Mutations in a nanobody directed at UPF0235 protein EHM70_12450

The starting design is a 116-residue nanobody that lies across strands and neighbouring loops of its target, the Chloroflexota UPF0235 protein EHM70_12450, mainly through CDR2 and CDR3. Every binding verdict comes from a computed assessment of the interface, and the structures too are predicted rather than measured.

Target sequence: MKGAALAVRVTPRASRNEIVEVLTDGTVKVRLTAPPVEGKANDALVDFLSNVLEVPPSRIEIVAGSTGRDKLVSIIDMDAETVHAKILQHLS

Starting nanobody: QLQLVESGGGLVQAGGSMRLSCAASGSISGYYMGWHRQAPGKQRELVAAILSTTPFYDDSVKGRFTISRDNTKNTVYLQMNSLKVEDTAVYYCARFRAFGTLNDYWGQGTQVTVSS

Predicted complex (target, then binder):
């Protein structure tokens, strides 16, 4: 079973959804328009990543950090190299 | 061929504290390090992870557990405070990389038992 893990740092209440940068430790910085309300930001992140990675939201799970800005995300059925490439393609 | 060895588990009363250690046989710099736990009859679940200095916690332990690392000693720690009976499990240390396979390497586990 293919899968990938990535650290995501979320900035809520942004003007648009976008991937800002990938830090040297691999952390993906993401801006979301969603408010910093626990469930809404998480849902928005999953939806955003679903669109970026072109996988159903059911393949994306926040496995840690659901109540914080720093989140650990698991993606099912996509190899890590493909996840990385798609993230880089969507850098603003 | 990386080896991870957990230590520090044992029996503790509810409300108590315990510190787990995970010694790695090689470098952990640049990797996610994490703690998972498996209670009897349950699936193994992520408890905490740390990338560089950024920690990640499962909601059930946030505020009670602290993950930290010492890259010069290739060691990861889990400080567990305000322990509850439901924290009873075998705790496993794991290493994985960003954009890599989850949990590339596992330790053998250390038992933590919290009594009421």
């Amino acid at each position: 079973m293919k899968g990938a893990a990535l650290a995501v740092r979320v900035t809520p209440r942004a003007s648009r959804n976008e991937i800002v940068e990938v830090l040297t430790d691999g952390t993906v910085k993401v801006r979301l328009t969603a408010p910093p309300v626990e469930g809404k930001a998480n849902d928005a992140l999953v939806d955003f990543l679903s669109n970026v990675l072109e996988v159903p939201p059911s393949r994306i799970e926040i496995v840690a950090g659901s109540t914080g800005r720093d989140k650990l995300v698991s993606i099912i059925d996509m190899d890590a190299e493909t996840v990385h490439a798609k993230i880089l393609q969507h850098l603003s | 061929q990386l080896q991870l060895v957990e230590s520090g588990g044992g029996l503790v009363q509810a409300g108590g504290s315990m510190r787990l250690s995970c010694a790695a046989s090689g470098s952990i710099s640049g990797y996610y390090m994490g703690w998972h736990r498996q209670a009897p009859g349950k699936q193994r679940e992520l408890v905490a992870a740390i990338l560089s200095t950024t920690p990640f916690y499962d909601d059930s332990v946030k505020g009670r557990f602290t993950i930290s690392r010492d890259n010069t000693k290739n060691t990861v720690y889990l400080q567990m405070n305000s322990l509850k009976v439901e924290d009873t499990a075998v705790y496993y240390c794991a290493r994985f990389r960003a954009f890599g396979t989850l949990n590339d390497y596992w330790g053998q586990g250390t038992q933590v038992t919290v009594s009421s």

Numbering is sequential along each chain and follows no antibody scheme. In CDR3, F99 rests among largely hydrophobic target side chains and forms a backbone hydrogen bond with target A5. In CDR2, F56 covers target A7, D70, K71 and L72, while Y57 pairs backbones with target G65. Each round mutates the parent sequence, meaning the best design so far.

Round 1. L102F replaces a CDR3 leucine that touches target A5. Versus the parent sequence, the variant is predicted to be the stronger binder, and it is carried forward. The ring reaches target M1, A4, A5, V63, L72, V73 and S74. This broader coverage probably outweighs a lost hydrogen bond between binder Y32 and the target A7 backbone.

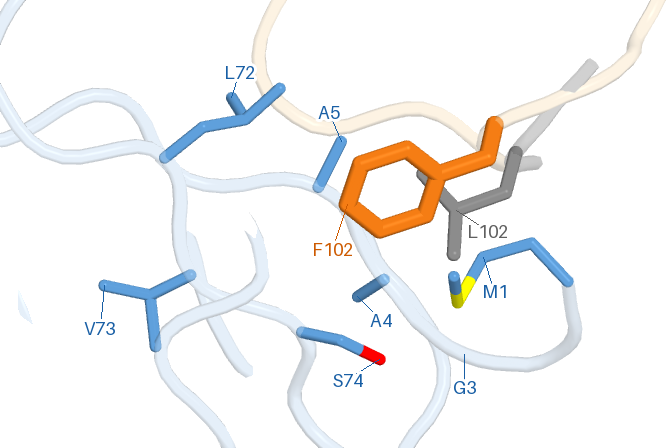
L102F near target M1, A5, L72 and S74, with the old side chain gray, the new one orange and target residues blue. The close-ups each come from a single predicted structure, whose polar contacts are dashed; the discussion ignores those that don't recur across predictions.

Round 2. Y32L changes a CDR1 tyrosine lying against target A7 and L72, and S52H a CDR2 serine grazing target D25. In the model, the variant performs far worse than the parent sequence and is dropped. No reliable pose emerges, so contacts cannot explain the loss or assign it to either mutation.

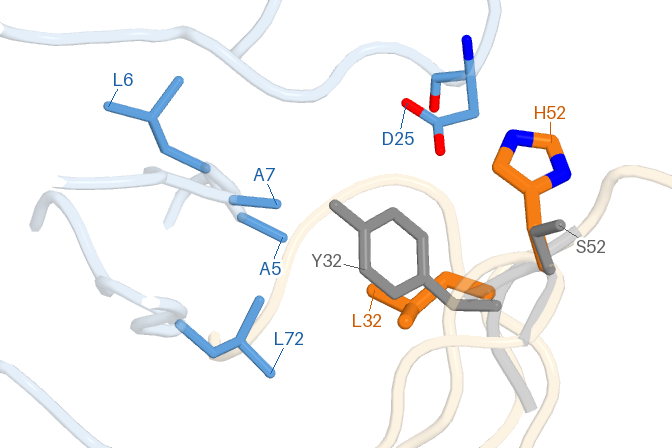
Y32L and S52H overlaid on the parent pose, near target A7, D25 and L72.

Round 3. Y32F removes the hydroxyl from the same ring, beside target A7 and L72. The mutation greatly boosts predicted affinity and is kept. The contacts are unchanged, so they do not explain the gain. Possibly the hydroxyl, having lost its backbone partner, was costly to shield from water.

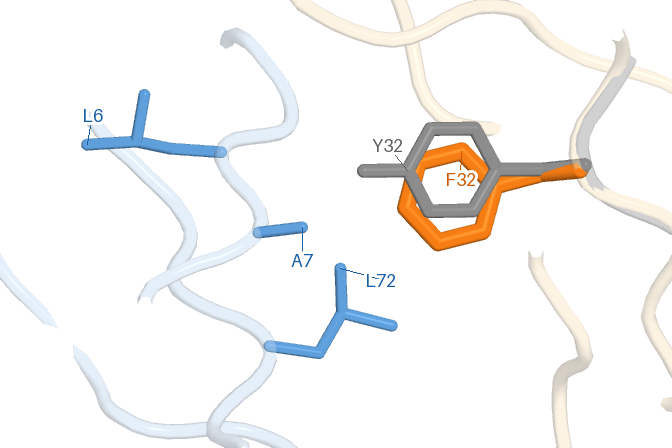
Y32F beside target L6, A7 and L72.

Round 4. F32I replaces that ring on target A7 and L72, while T101D adds a charge where CDR3 brushes target G3. With both introduced, the computed verdict is improvement, and the pair enters the parent sequence. I32 only grazes target L72 and D101 remains peripheral, but binder F102 gains a backbone hydrogen bond with target G3. CDR3 may be better seated, though neither mutation can be credited alone.

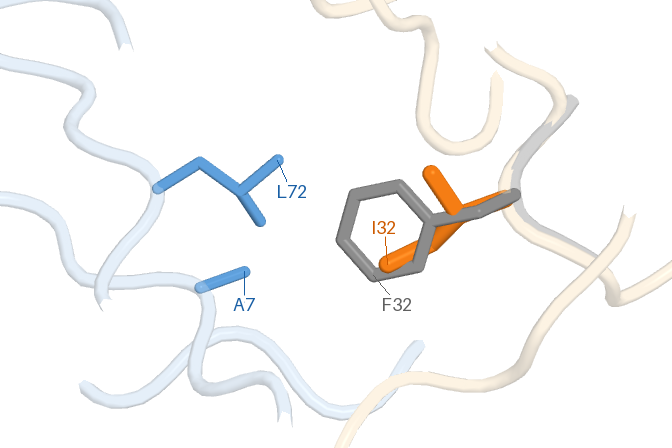
F32I beside target A7 and L72.

Round 5. F102S puts a small polar residue in place of the ring spanning target M1, A5, V63 and L72 to S74. The variant is modelled as a severely compromised binder and is discarded. S102 makes no lasting contact, the pose shifts, and binder F99 and G100 lose their backbone bonds to target A5. Nonpolar bulk here appears to anchor the loop.

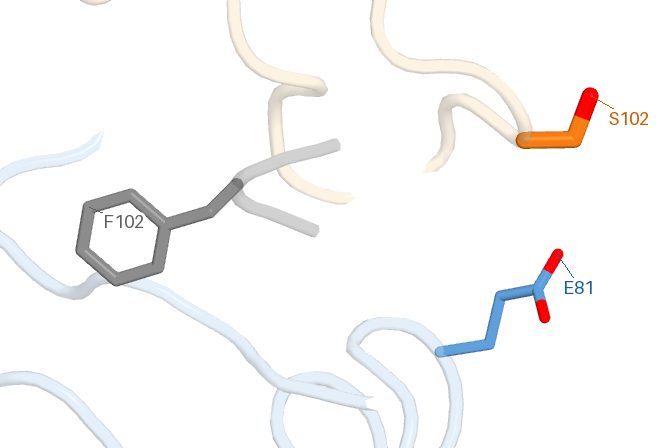
F102S with the old binder overlaid on the new pose, showing target E81.

Round 6. L51G removes a CDR2 side chain resting on target D25, and F102L restores leucine at the patch around target A5 and S74. The variant is expected to bind far more weakly than the parent sequence, which stands. It cannot be placed on the target with confidence. Trimming two contact points together may leave too little to hold it.

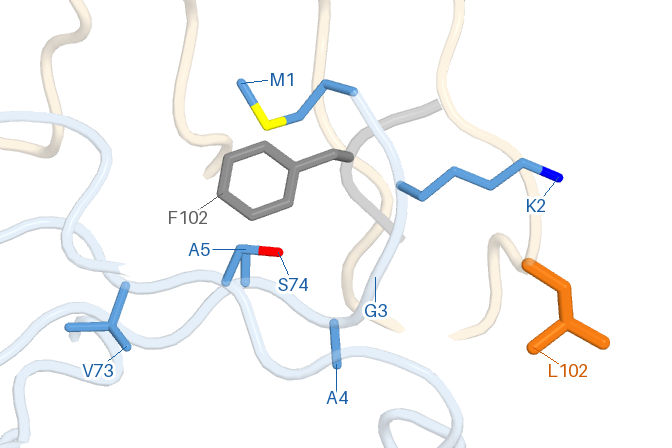
F102L overlaid on the parent pose, near target M1, A5, V73 and S74.

Round 7. F96V shrinks a CDR3 residue that covers target A5 and L72. The variant performs far worse in the prediction and is not retained. Valine only skims target A5, and backbone bonds disappear between binder Y57 and target G65 and between binder F99 and target A5. The ring probably fills space that helps seat both loops.

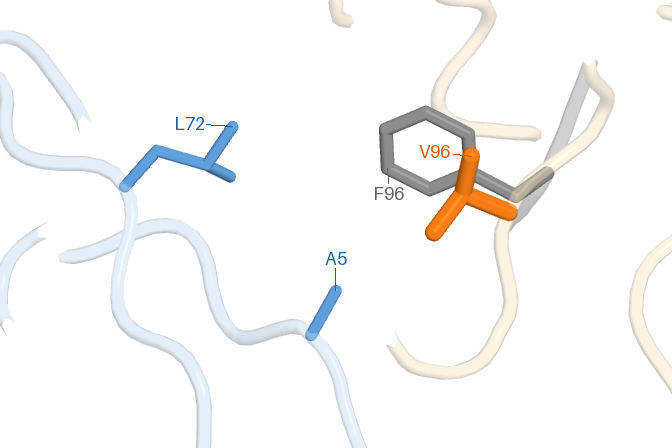
F96V beside target A5 and L72.

Round 8. D101S removes the charge from a CDR3 residue in marginal contact with target G3. The mutation leaves predicted affinity about the same, and the parent sequence keeps D101. Serine lightly touches target G3 and A80, suggesting an edge position where the charge is dispensable.

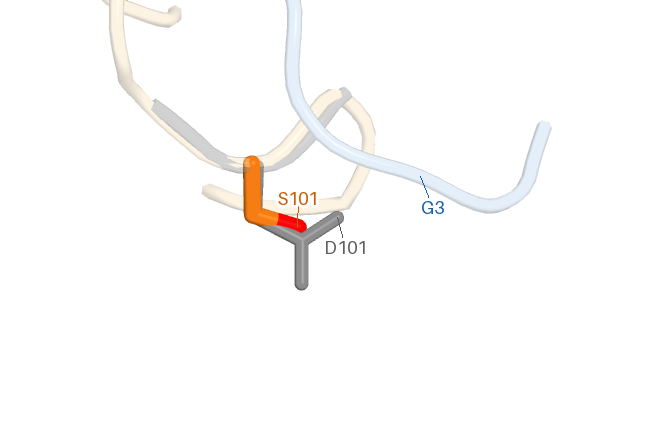
D101S beside target G3.

Round 9. R97W puts a large aromatic group in place of a CDR3 arginine that just reaches target A5. The computed verdict is severe impairment, so arginine stays. Tryptophan settles against target helix residues A80 and H84, but binder Y57 and F99 lose their backbone bonds to the target. The new contact seems to come at the expense of backbone alignment.

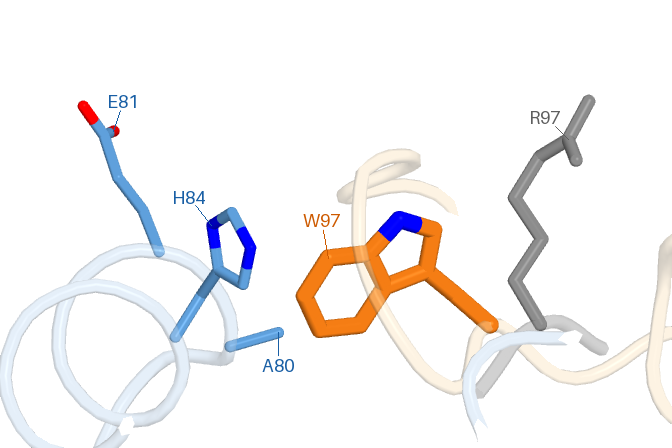
R97W near target A80, E81 and H84.

Round 10. F99H alters the CDR3 ring held among target L6, V22, G26, V28, V83, H84 and I87. The variant is modelled as a much poorer binder and is set aside. Histidine adds hydrogen bonds to target H84 and the G26 backbone, yet gives up packing against the helix. Binder F102 also loses target V63, L72 and V73. Polar bonds apparently cannot replace hydrophobic burial in this pocket.

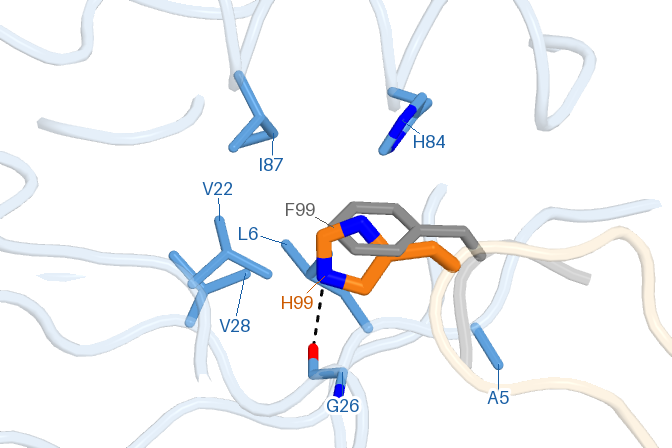
F99H among target L6, V22, G26, V28, H84 and I87.

Round 11. F99Q replaces the ring in that pocket, and F102V the ring over target A5 and L72 to S74. Versus the parent sequence, the variant is predicted to be far weaker, and neither mutation is kept. Q99 merely brushes target G3 and A80, V102 has no stable contact, and binder G100 loses its bond to target A5. Both anchors seem to disengage, though their shares of the loss are unresolved.

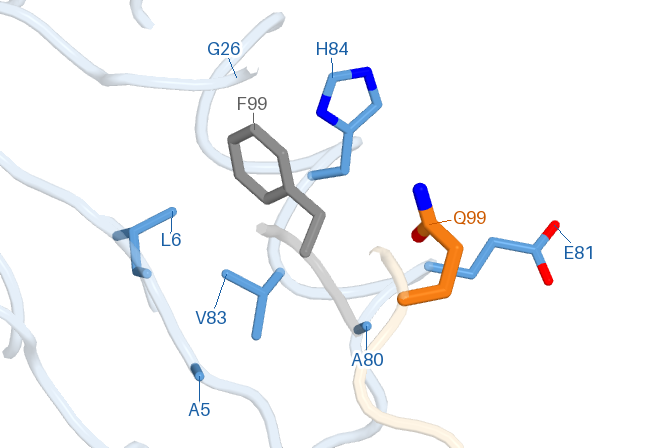
F99Q near target A5, G26, A80 and H84.

Round 12. F99Y adds a hydroxyl to the pocket ring, while N103Y replaces a CDR3 asparagine hydrogen-bonded to the target M1 backbone. In the model, the variant performs far worse and is dropped. Y99 only grazes target A5 and A80, Y103 finds no lasting partner, and binder G100 and F102 lose their backbone bonds. The pocket may not accommodate a hydroxyl, but N103Y could also account for the decline.

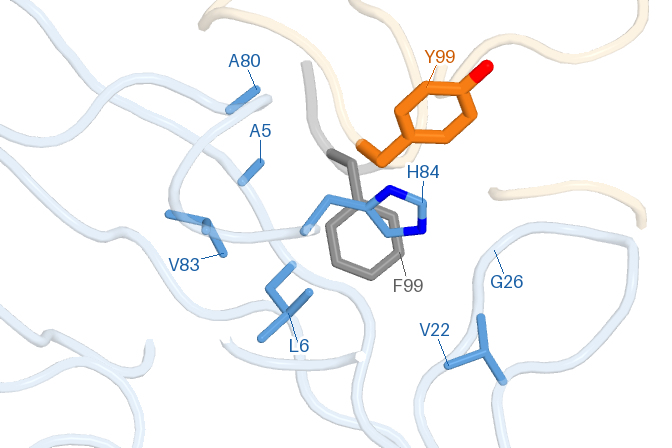
F99Y near target A5, V22, A80 and H84.

Round 13. F102L, now alone, replaces the ring spanning target M1, A5, V63 and L72 to S74. The mutation lowers predicted affinity, so phenylalanine remains. Leucine holds only target A5 and S74 and lacks the backbone bond to target G3. It is suitably nonpolar but probably too short to cover the patch.

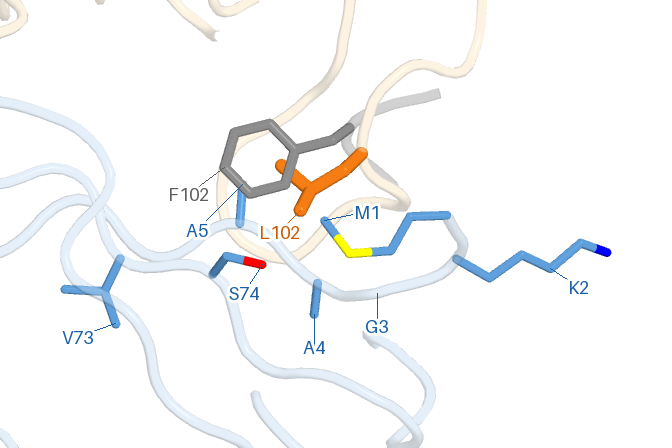
F102L beside target M1, G3, A5 and S74.

Round 14. G100W adds bulk to a CDR3 glycine whose backbone pairs with target A5. The predicted result is a large impairment, and glycine is retained. Tryptophan leans on target H84, while binder positions 99, 100 and 102 all lose their backbone bonds. Close pairing likely depends on the small size or conformational freedom of glycine.

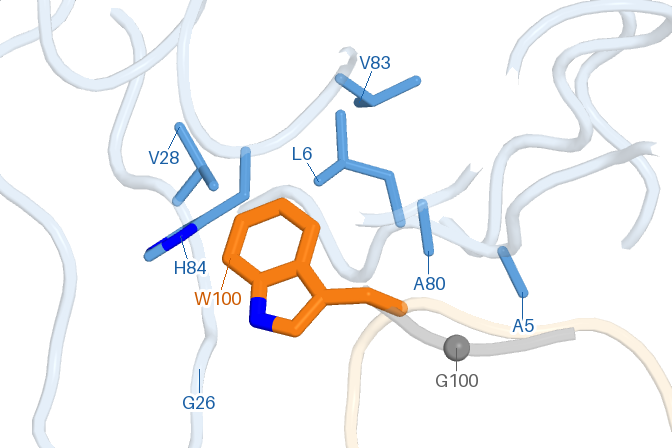
G100W near target A5, G26, V83 and H84.

Round 15. F102M substitutes a flexible nonpolar chain for the ring on the patch around target A5 and L72. The variant is modelled as roughly equivalent to the parent sequence, which is left unchanged. Methionine reaches target M1, A5, L72 and S74 and preserves the bond to target G3. Hydrophobic reach thus appears to matter more than aromaticity.

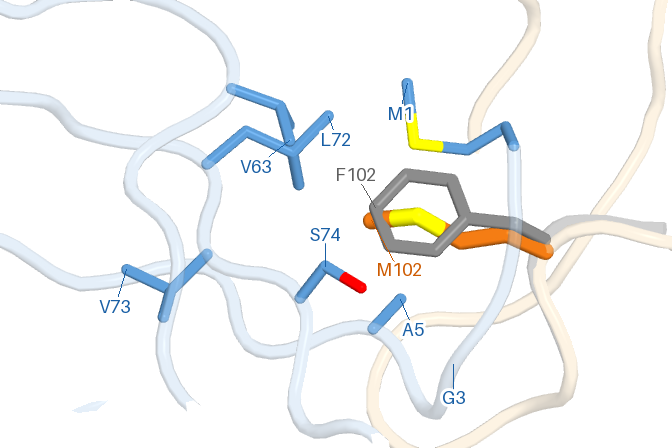
F102M among target M1, G3, A5, L72 and S74.

Round 16. N103Y, on its own, replaces the asparagine bonded to the target M1 backbone. The variant is expected to be a far weaker binder than the parent sequence and is not adopted. Tyrosine makes no persistent contact, and binder F99 loses target V22, although binder F102 gains packing against target G3. The asparagine may secure this end of the loop. The loss in round 12 therefore cannot be assigned to F99Y.

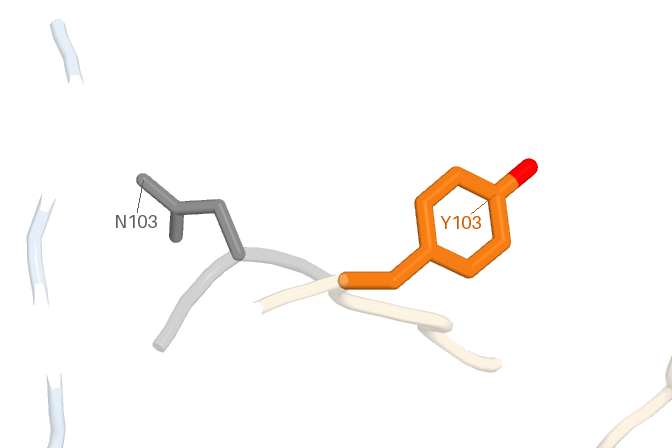
N103Y with the old binder overlaid on the new pose and no target residue near enough to draw.

The best design is the round 4 variant, which differs from the start by Y32I, T101D and L102F and is predicted to bind far better.

Final nanobody: QLQLVESGGGLVQAGGSMRLSCAASGSISGYIMGWHRQAPGKQRELVAAILSTTPFYDDSVKGRFTISRDNTKNTVYLQMNSLKVEDTAVYYCARFRAFGDFNDYWGQGTQVTVSS

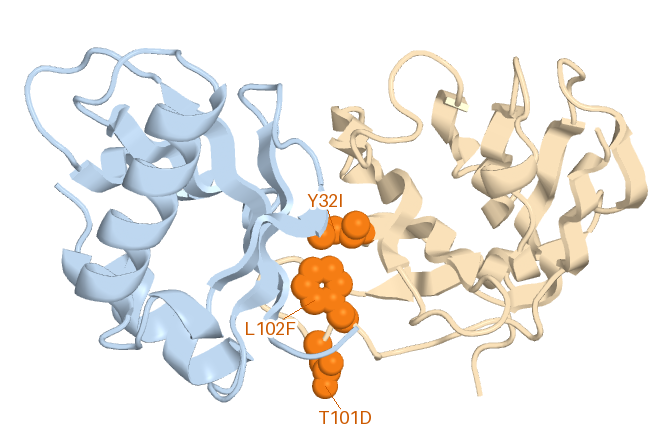
The final complex, with the target pale blue, the binder pale orange and side chains that differ from the start as orange spheres.

The predictions favor a CDR3 that pairs its backbone with target G3 and A5 and is held there by hydrophobic side chains. On the binder, this means phenylalanine at 96 over target A5 and L72, phenylalanine at 99 in the pocket between the strands and helix, and phenylalanine or methionine at 102. Glycine at 100 and asparagine at 103 appear to support that arrangement. Binder F56 and Y57 add packing and backbone pairing from CDR2, although neither is varied here.

Binder position 101 accepts aspartate or serine. At 32, phenylalanine is favored over tyrosine, and isoleucine does well alongside T101D. The predictions disfavor shortening the anchors, making them polar, or placing bulky aromatics at 97, 100 or 103, even where these gain new contacts.